The target is a protein-tyrosine-phosphatase from Burkholderia.

Target sequence: MNTLSEVHHRRDGQAADTTRGERSRSILVLCDGNICRSPMAVAMLARRFPSDRIDSAGLVALVGNRAEPIAVALMRSRGIDISDHIAKQVSWSMAKSADVIFTMTDAQKKRVEALYPFARGRVFRIGHLSGSDVADPYQRGEAAFEWALKDIESAVASWLSVLNNETK

Starting binder: MKLTPEEKTIALRIILELAFAKLDSAAKIIKIIEKAGGEDSEKYQKRVSEILEKELAFLQKLAREVINN

In silico complex, binder last:
């Protein structure tokens, strides 16, 4: 089945050799606390984009906390272990180095752009393509976490062709 | 000092509100610096962000003290 191998042999349109593609894309996923939504979103993105460096942080993070137990359980039901996640605060350097920044809500996108003006053009609400926010499930029970995960799964799926075409 | 569960909830809510207030205040200052422009604009924006990060770290420390009491 050598046709797939021939498709993998892409012409380098740039003057650079093939080693120019060694730098993996970095994706930073933000929510407020970094214990509910963004840990689940990282898990979903990492499954779909295994060559990317995908990390998360919070705008007002609960630094040092693990992901909420309901989020851990939901990811485990999808075969993903996020029990080692530790919440961390977003920093200038994280925002500066990220190639793509995802937020859960439009309000978060606006805050990120105001805090990090250099990142304008790289910040997207993860539900942008469907025009929707991923609501905060914190302290709202298992059903709220299930809805948030469903929205995240749909949002990640919508980015597949866009992010794969953008990386070339 | 021992806090009741209700007092813990109130204190954590106040700390969260302060964290967002600090974040939004830093964003306003960064916007002013950006609009003023100049060769060192990004350097000053970074400094404001670093100050915010320290303030948020202190609030996070307070939140942990509230939880652990």
């Amino acid at each position: 089945m050598n046709t797939l191998s021939e498709v993998h042999h892409r012409r380098d349109g740039q003057a650079a050799d093939t080693t120019r593609g060694e730098r993996s894309r970095s994706i930073l996923v933000l929510c407020d606390g970094n214990i509910c939504r963004s840990p689940m979103a990282v898990a979903m993105l990492a499954r779909r984009f295994p060559s990317d460096r995908i990390d998360s942080a919070g705008l007002v993070a609960l630094v040092g906390n693990r992901a909420e137990p309901i989020a851990v359980a939901l990811m485990r039901s999808r075969g993903i272990d996020i029990s080692d996640h530790i919440a961390k605060q977003v920093s200038w350097s994280m925002a500066k180095s990220a190639d793509v920044i995802f937020t859960m809500t439009d309000a978060q996108k606006k805050r990120v752009e105001a805090l990090y003006p250099f990142a304008r053009g790289r910040v997207f609400r993860i539900g942008h393509l469907s025009g929707s926010d991923v609501a905060d499930p914190y302290q709202r029970g298992e059903a709220a976490f299930e809805w948030a995960l469903k929205d995240i799964e749909s949002a990640v799926a919508s980015w597949l062709s866009v992010l794969n075409n953008e990386t070339k | 000092m021992k806090l009741t569960p209700e007092e813990k909830t109130i204190a954590l809510r106040i700390i969260l509100e302060l964290a967002f207030a600090k974040l939004d205040s830093a964003a306003k200052i960064i916007k002013i610096i950006e609009k003023a422009g100049g060769e060192d604009s990004e350097k000053y924006q970074k400094r404001v962000s670093e100050i915010l990060e320290k303030e948020l770290a202190f609030l996070q420390k307070l939140a942990r003290e509230v939880i652990n009491n």

Nothing here is measured in a lab: the structures and the effect of every swap are computed predictions.

## Round 1

The change is E42D, Q45L and E53F, and the binder's predicted hold is far looser. In the parent sequence, all three helix 2 residues meet target Trp92: Glu42 and Gln45 lie against it, and Glu53 hydrogen-bonds to its backbone. Phenylalanine cannot make that bond, but the variant has no reliable placement, so the cause is uncertain.

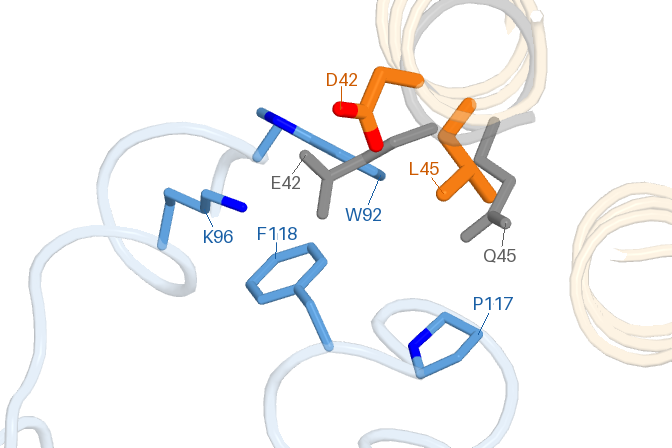
E42D and Q45L overlaid on the parent pose near target Trp92 and Lys96, with old side chains gray, new ones orange and target residues blue. The close-ups each come from a single predicted structure, whose polar contacts are dashed; the description keeps to bonds found in a majority of the models.

## Round 2

K46R with E53L likely makes a much looser binder than the parent sequence, by prediction. Both binder positions originally touch target Trp92, and no trustworthy complex emerges. Again a hydrocarbon replaces Glu53, hinting that this spot prefers a polar group.

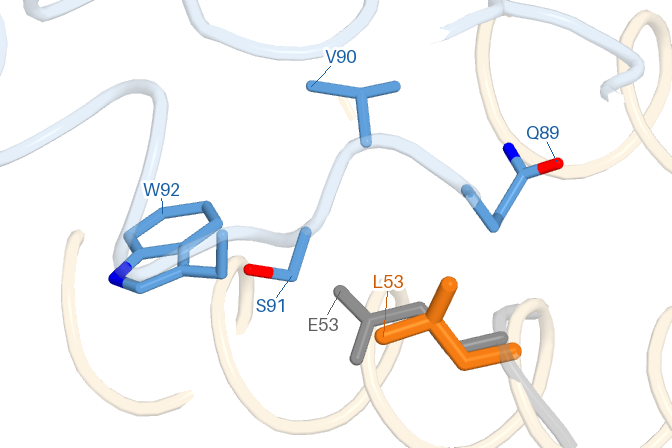
E53L overlaid on the parent pose near target Ser91 and Trp92.

## Round 3

The bottom line on L23Q with Q60H is essentially unchanged predicted binding. On helix 1, Gln23 turns leucine's packing into hydrogen bonds with target Arg111 and the Leu59 backbone. On helix 2, His60 trades bonds to target Ala61 and Gln89 for one to the Val63 backbone. Gains and losses may cancel, and the parent stays.

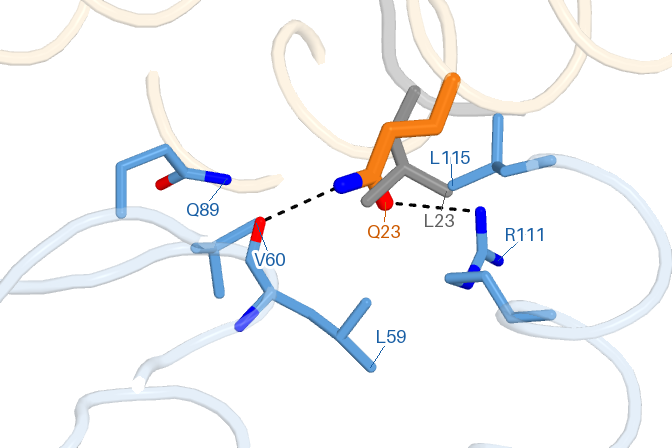
L23Q beside target Leu59, Arg111 and Leu115.

## Round 4

Q45M with Q60H raises a flag for a large predicted affinity loss. The variant cannot be placed reliably. Since His60 is tolerated in round 3, suspicion falls on replacing binder Gln45 beside target Trp92, though L23Q may have masked a cost of the histidine.

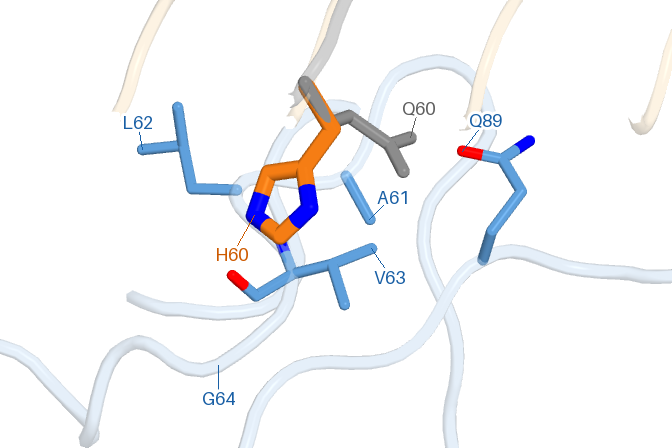
Q60H overlaid on the parent pose near target Ala61, Val63 and Gln89.

## Round 5

With E34D, E42R and E53D, the modelled hold is neither tighter nor looser. Binder Asp34 preserves the salt bridge to target Arg120. Arg42 leaves target Trp92 and Lys96 for Phe118, while the shorter Asp53 only grazes target Val90. Neither Glu42's bridge nor Glu53's hydrogen bond therefore seems indispensable. The swaps are not kept.

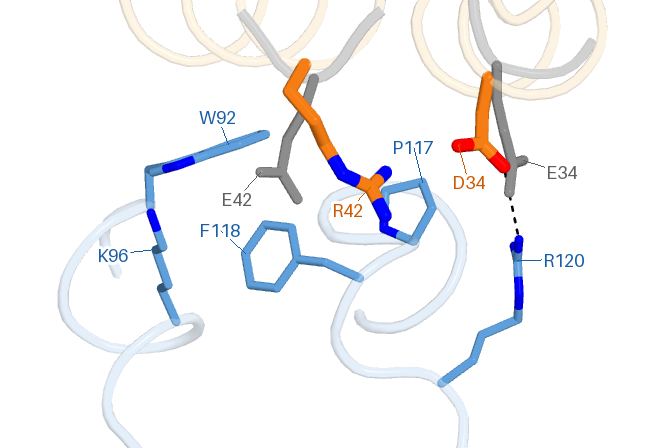
E42R and E34D with target Lys96, Phe118 and Arg120.

## Round 6

F20D with K46D is expected to make a far looser binder. Binder Phe20 covers target Asp32, Val60 and Arg111, whereas Asp20 only pairs with Arg111. Asp46 adds a hydrogen bond to target Trp92, but binder Glu42 and Gln45 lose that residue, and Leu16 loses target Val60. The new polar links apparently cannot repay the lost packing.

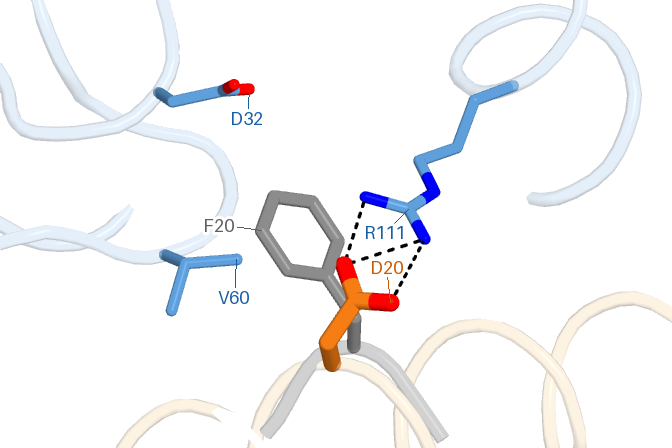
F20D among target Asp32, Val60 and Arg111.

## Round 7

For A19M with K46E, the bottom line is much poorer predicted binding. Binder Ala19 normally rests against target Val60, and Lys46 against target Trp92. Methionine might crowd the Val60 loop, but there is no dependable pose, and the charge reversal could also contribute.

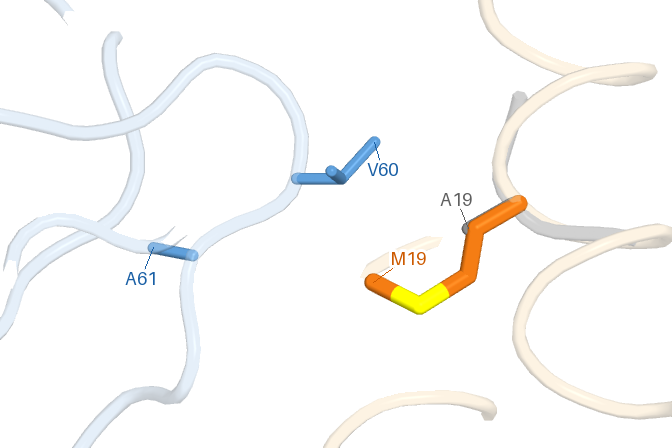
A19M overlaid on the parent pose near target Val60 and Ala61.

## Round 8

The flag on E34D with Q45Y is a predicted affinity loss. Binder Asp34 holds target Arg120 but releases Pro117, and Tyr45 touches that proline instead of Trp92. Binder Ala27 also loses target Leu115. With E34D tolerated in round 5, the bulky tyrosine is the likelier problem.

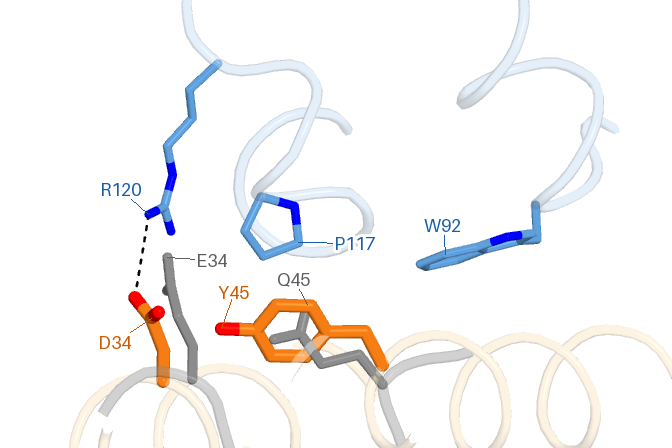
Q45Y and E34D with target Trp92, Pro117 and Arg120.

## Round 9

The change is F20M, E42K and Q45F, and the computed hold is much looser. No convincing pose remains to explain it. Binder Lys42 would bring like charge near target Lys96, but arginine is tolerated there, so losing the Phe20 ring or replacing Gln45 beside target Trp92 may matter more.

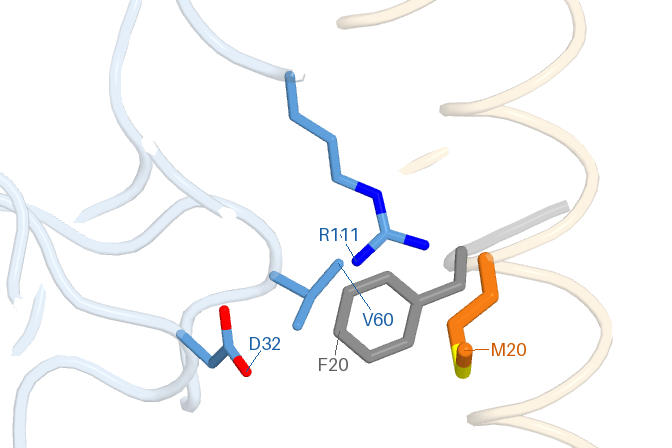
F20M overlaid on the parent pose near target Asp32, Val60 and Arg111.

## Round 10

I30V, L52M and Q60R likely leave the binder neither tighter nor looser, as modelled. The smaller Val30 loses target Leu115, as does binder Leu23, while Met52 reaches it from helix 2, perhaps compensating. Arg60 keeps target Val63 but lacks glutamine's hydrogen bonds. The parent sequence stands.

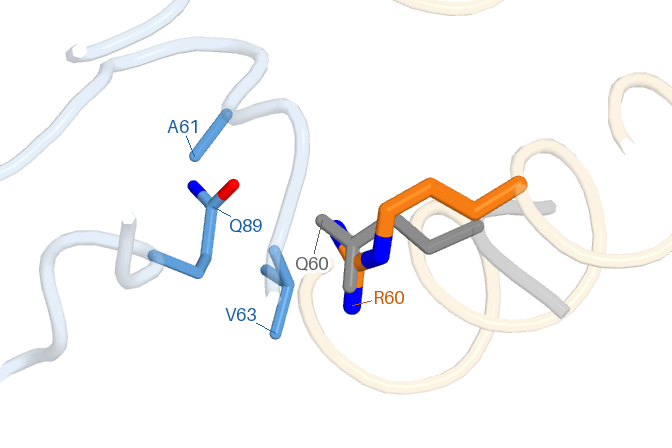
Q60R beside target Ala61, Val63 and Gln89.

## Round 11

L23I, A27D and I30L come down to far poorer predicted binding. In the parent, these helix 1 positions cover a hydrophobic patch formed by target Ala114, Leu115 and Pro117. Burying aspartate there is plausibly costly, although the variant's placement is uncertain and no swap is isolated.

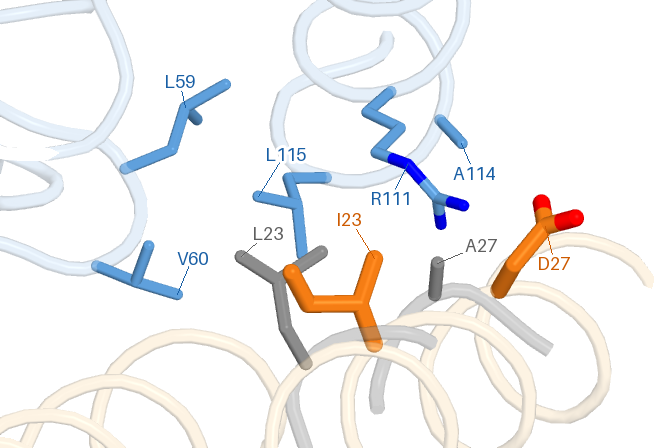
L23I and A27D with target Leu59, Ala114 and Leu115.

## Round 12

The flag on F20L with L23Q is a predicted affinity gain. Binder Leu20 keeps target Val60 while giving up Asp32 and Arg111. Gln23 again hydrogen-bonds to target Arg111 and the Leu59 backbone. Since L23Q brings no net gain in round 3, either the smaller Leu20 helps or His60 hid a benefit. Both swaps enter the parent sequence.

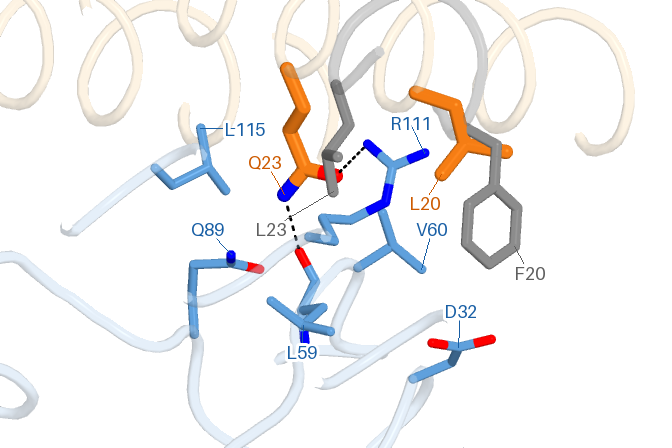
L23Q and F20L with target Leu59, Val60 and Arg111.

## Round 13

With Q23D, E42L and L56F, the predicted hold is far looser than the new parent's. Aspartate cannot donate a hydrogen bond as Gln23 can, Leu42 cannot pair with target Lys96, and Phe56 adds bulk by target Gln89. Without a credible pose, any could be responsible.

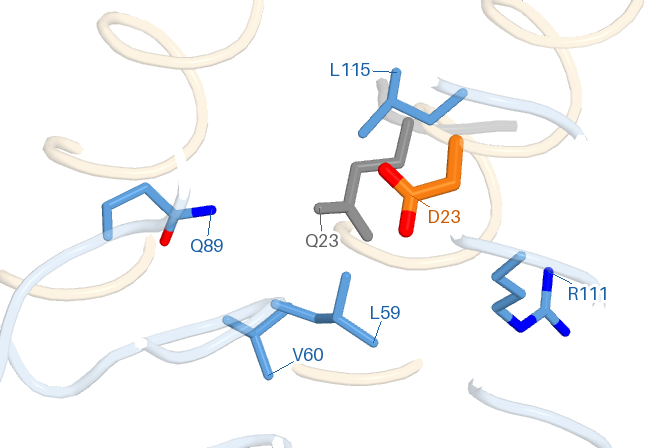
Q23D near target Leu59, Arg111 and Leu115.

## Round 14

E34F, K46S and L56S are expected to make a looser binder. Phe34 still touches target Pro117 but forfeits the Arg120 salt bridge, and Ser56 falls short of target Gln89. Binder Ser46 retains target Trp92, so the other two swaps seem the better explanation.

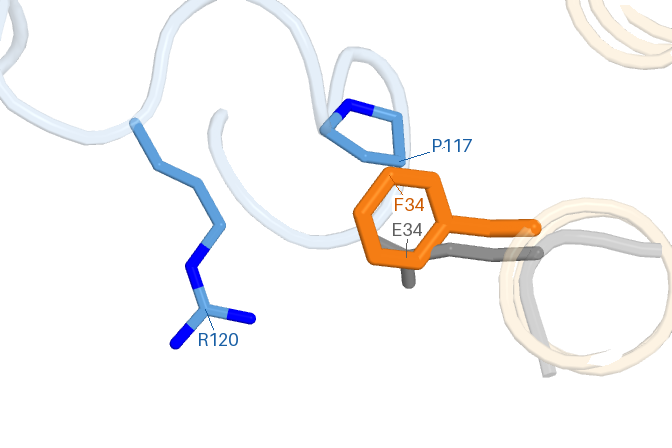
E34F beside target Pro117 and Arg120.

## Round 15

The bottom line on L16K, K46E and I51V is improved predicted binding. On helix 1, Lys16 keeps leucine's contact with target Val60 and adds a salt bridge to Asp32, while binder Leu20 picks up target Arg111. Glu46 stays against target Trp92, and position 51 has no stable contact before or after. The new bridge is a plausible cause, though not isolated, and A19M now looks the likelier problem in round 7. All three swaps carry forward.

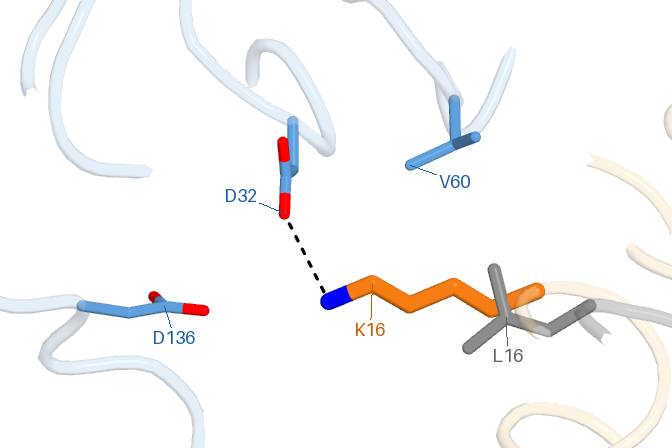
L16K with target Asp32, Val60 and Asp136.

## Round 16

Q45R with N69S is flagged for a predicted loss of affinity. Binder Arg45 lies against target Trp92 as glutamine does, and terminal residue 69 makes no lasting contact in either form. The contacts do not explain the drop.

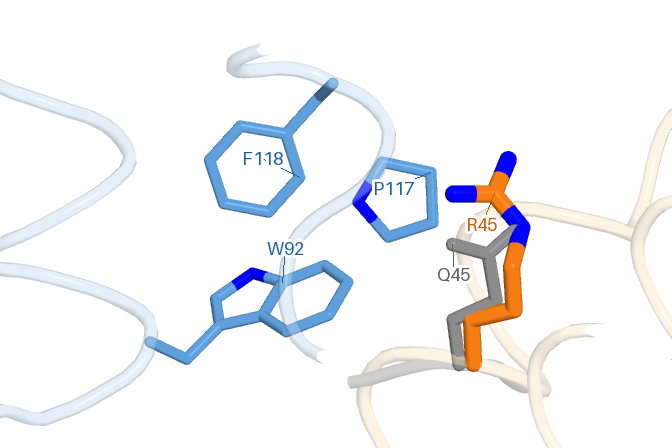
Q45R near target Trp92, Pro117 and Phe118.

## The resulting design

The best design comes from round 15. It carries L16K, F20L, L23Q, K46E and I51V, and is predicted to bind far better than the start.

Final binder: MKLTPEEKTIALRIIKELALAKQDSAAKIIKIIEKAGGEDSEKYQERVSEVLEKELAFLQKLAREVINN

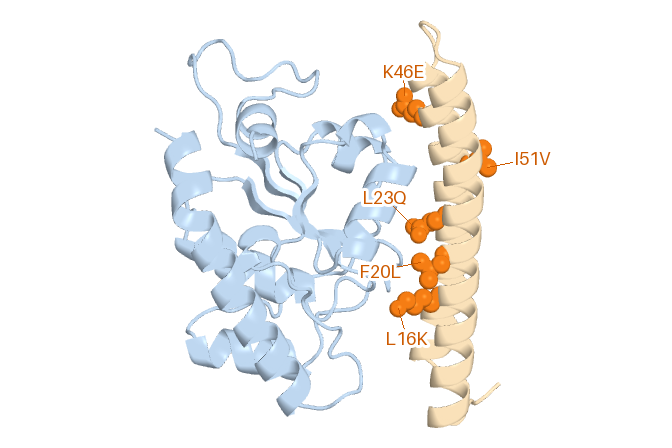
The final complex, with the target pale blue, the binder pale orange and the changed side chains as orange spheres.

## What this target wants

On binder helix 1, the predictions favor side chains that combine packing with polar pairing: lysine at 16 for target Val60 and Asp32, and glutamine at 23 for target Leu59, Arg111 and Leu115. They favor leucine at 20 against target Val60, and small or aliphatic residues at 27 and 30 over target Ala114, Leu115 and Pro117. Acids at 24 (never varied) and 34 pair with target Arg111 and Arg120.

On helix 2, positions 42, 45, 46, 49 and 53 surround target Trp92. The predictions favor keeping Gln45, since every variant replacing it fares worse, along with an acid at 53 and leucine at 56. Positions 42, 46 and 60 appear more forgiving.

They disfavor aspartate at 20, 23 or 27, bulk at 19 and hydrophobic residues at 34 or 53, although each warning rests on swaps made in combination.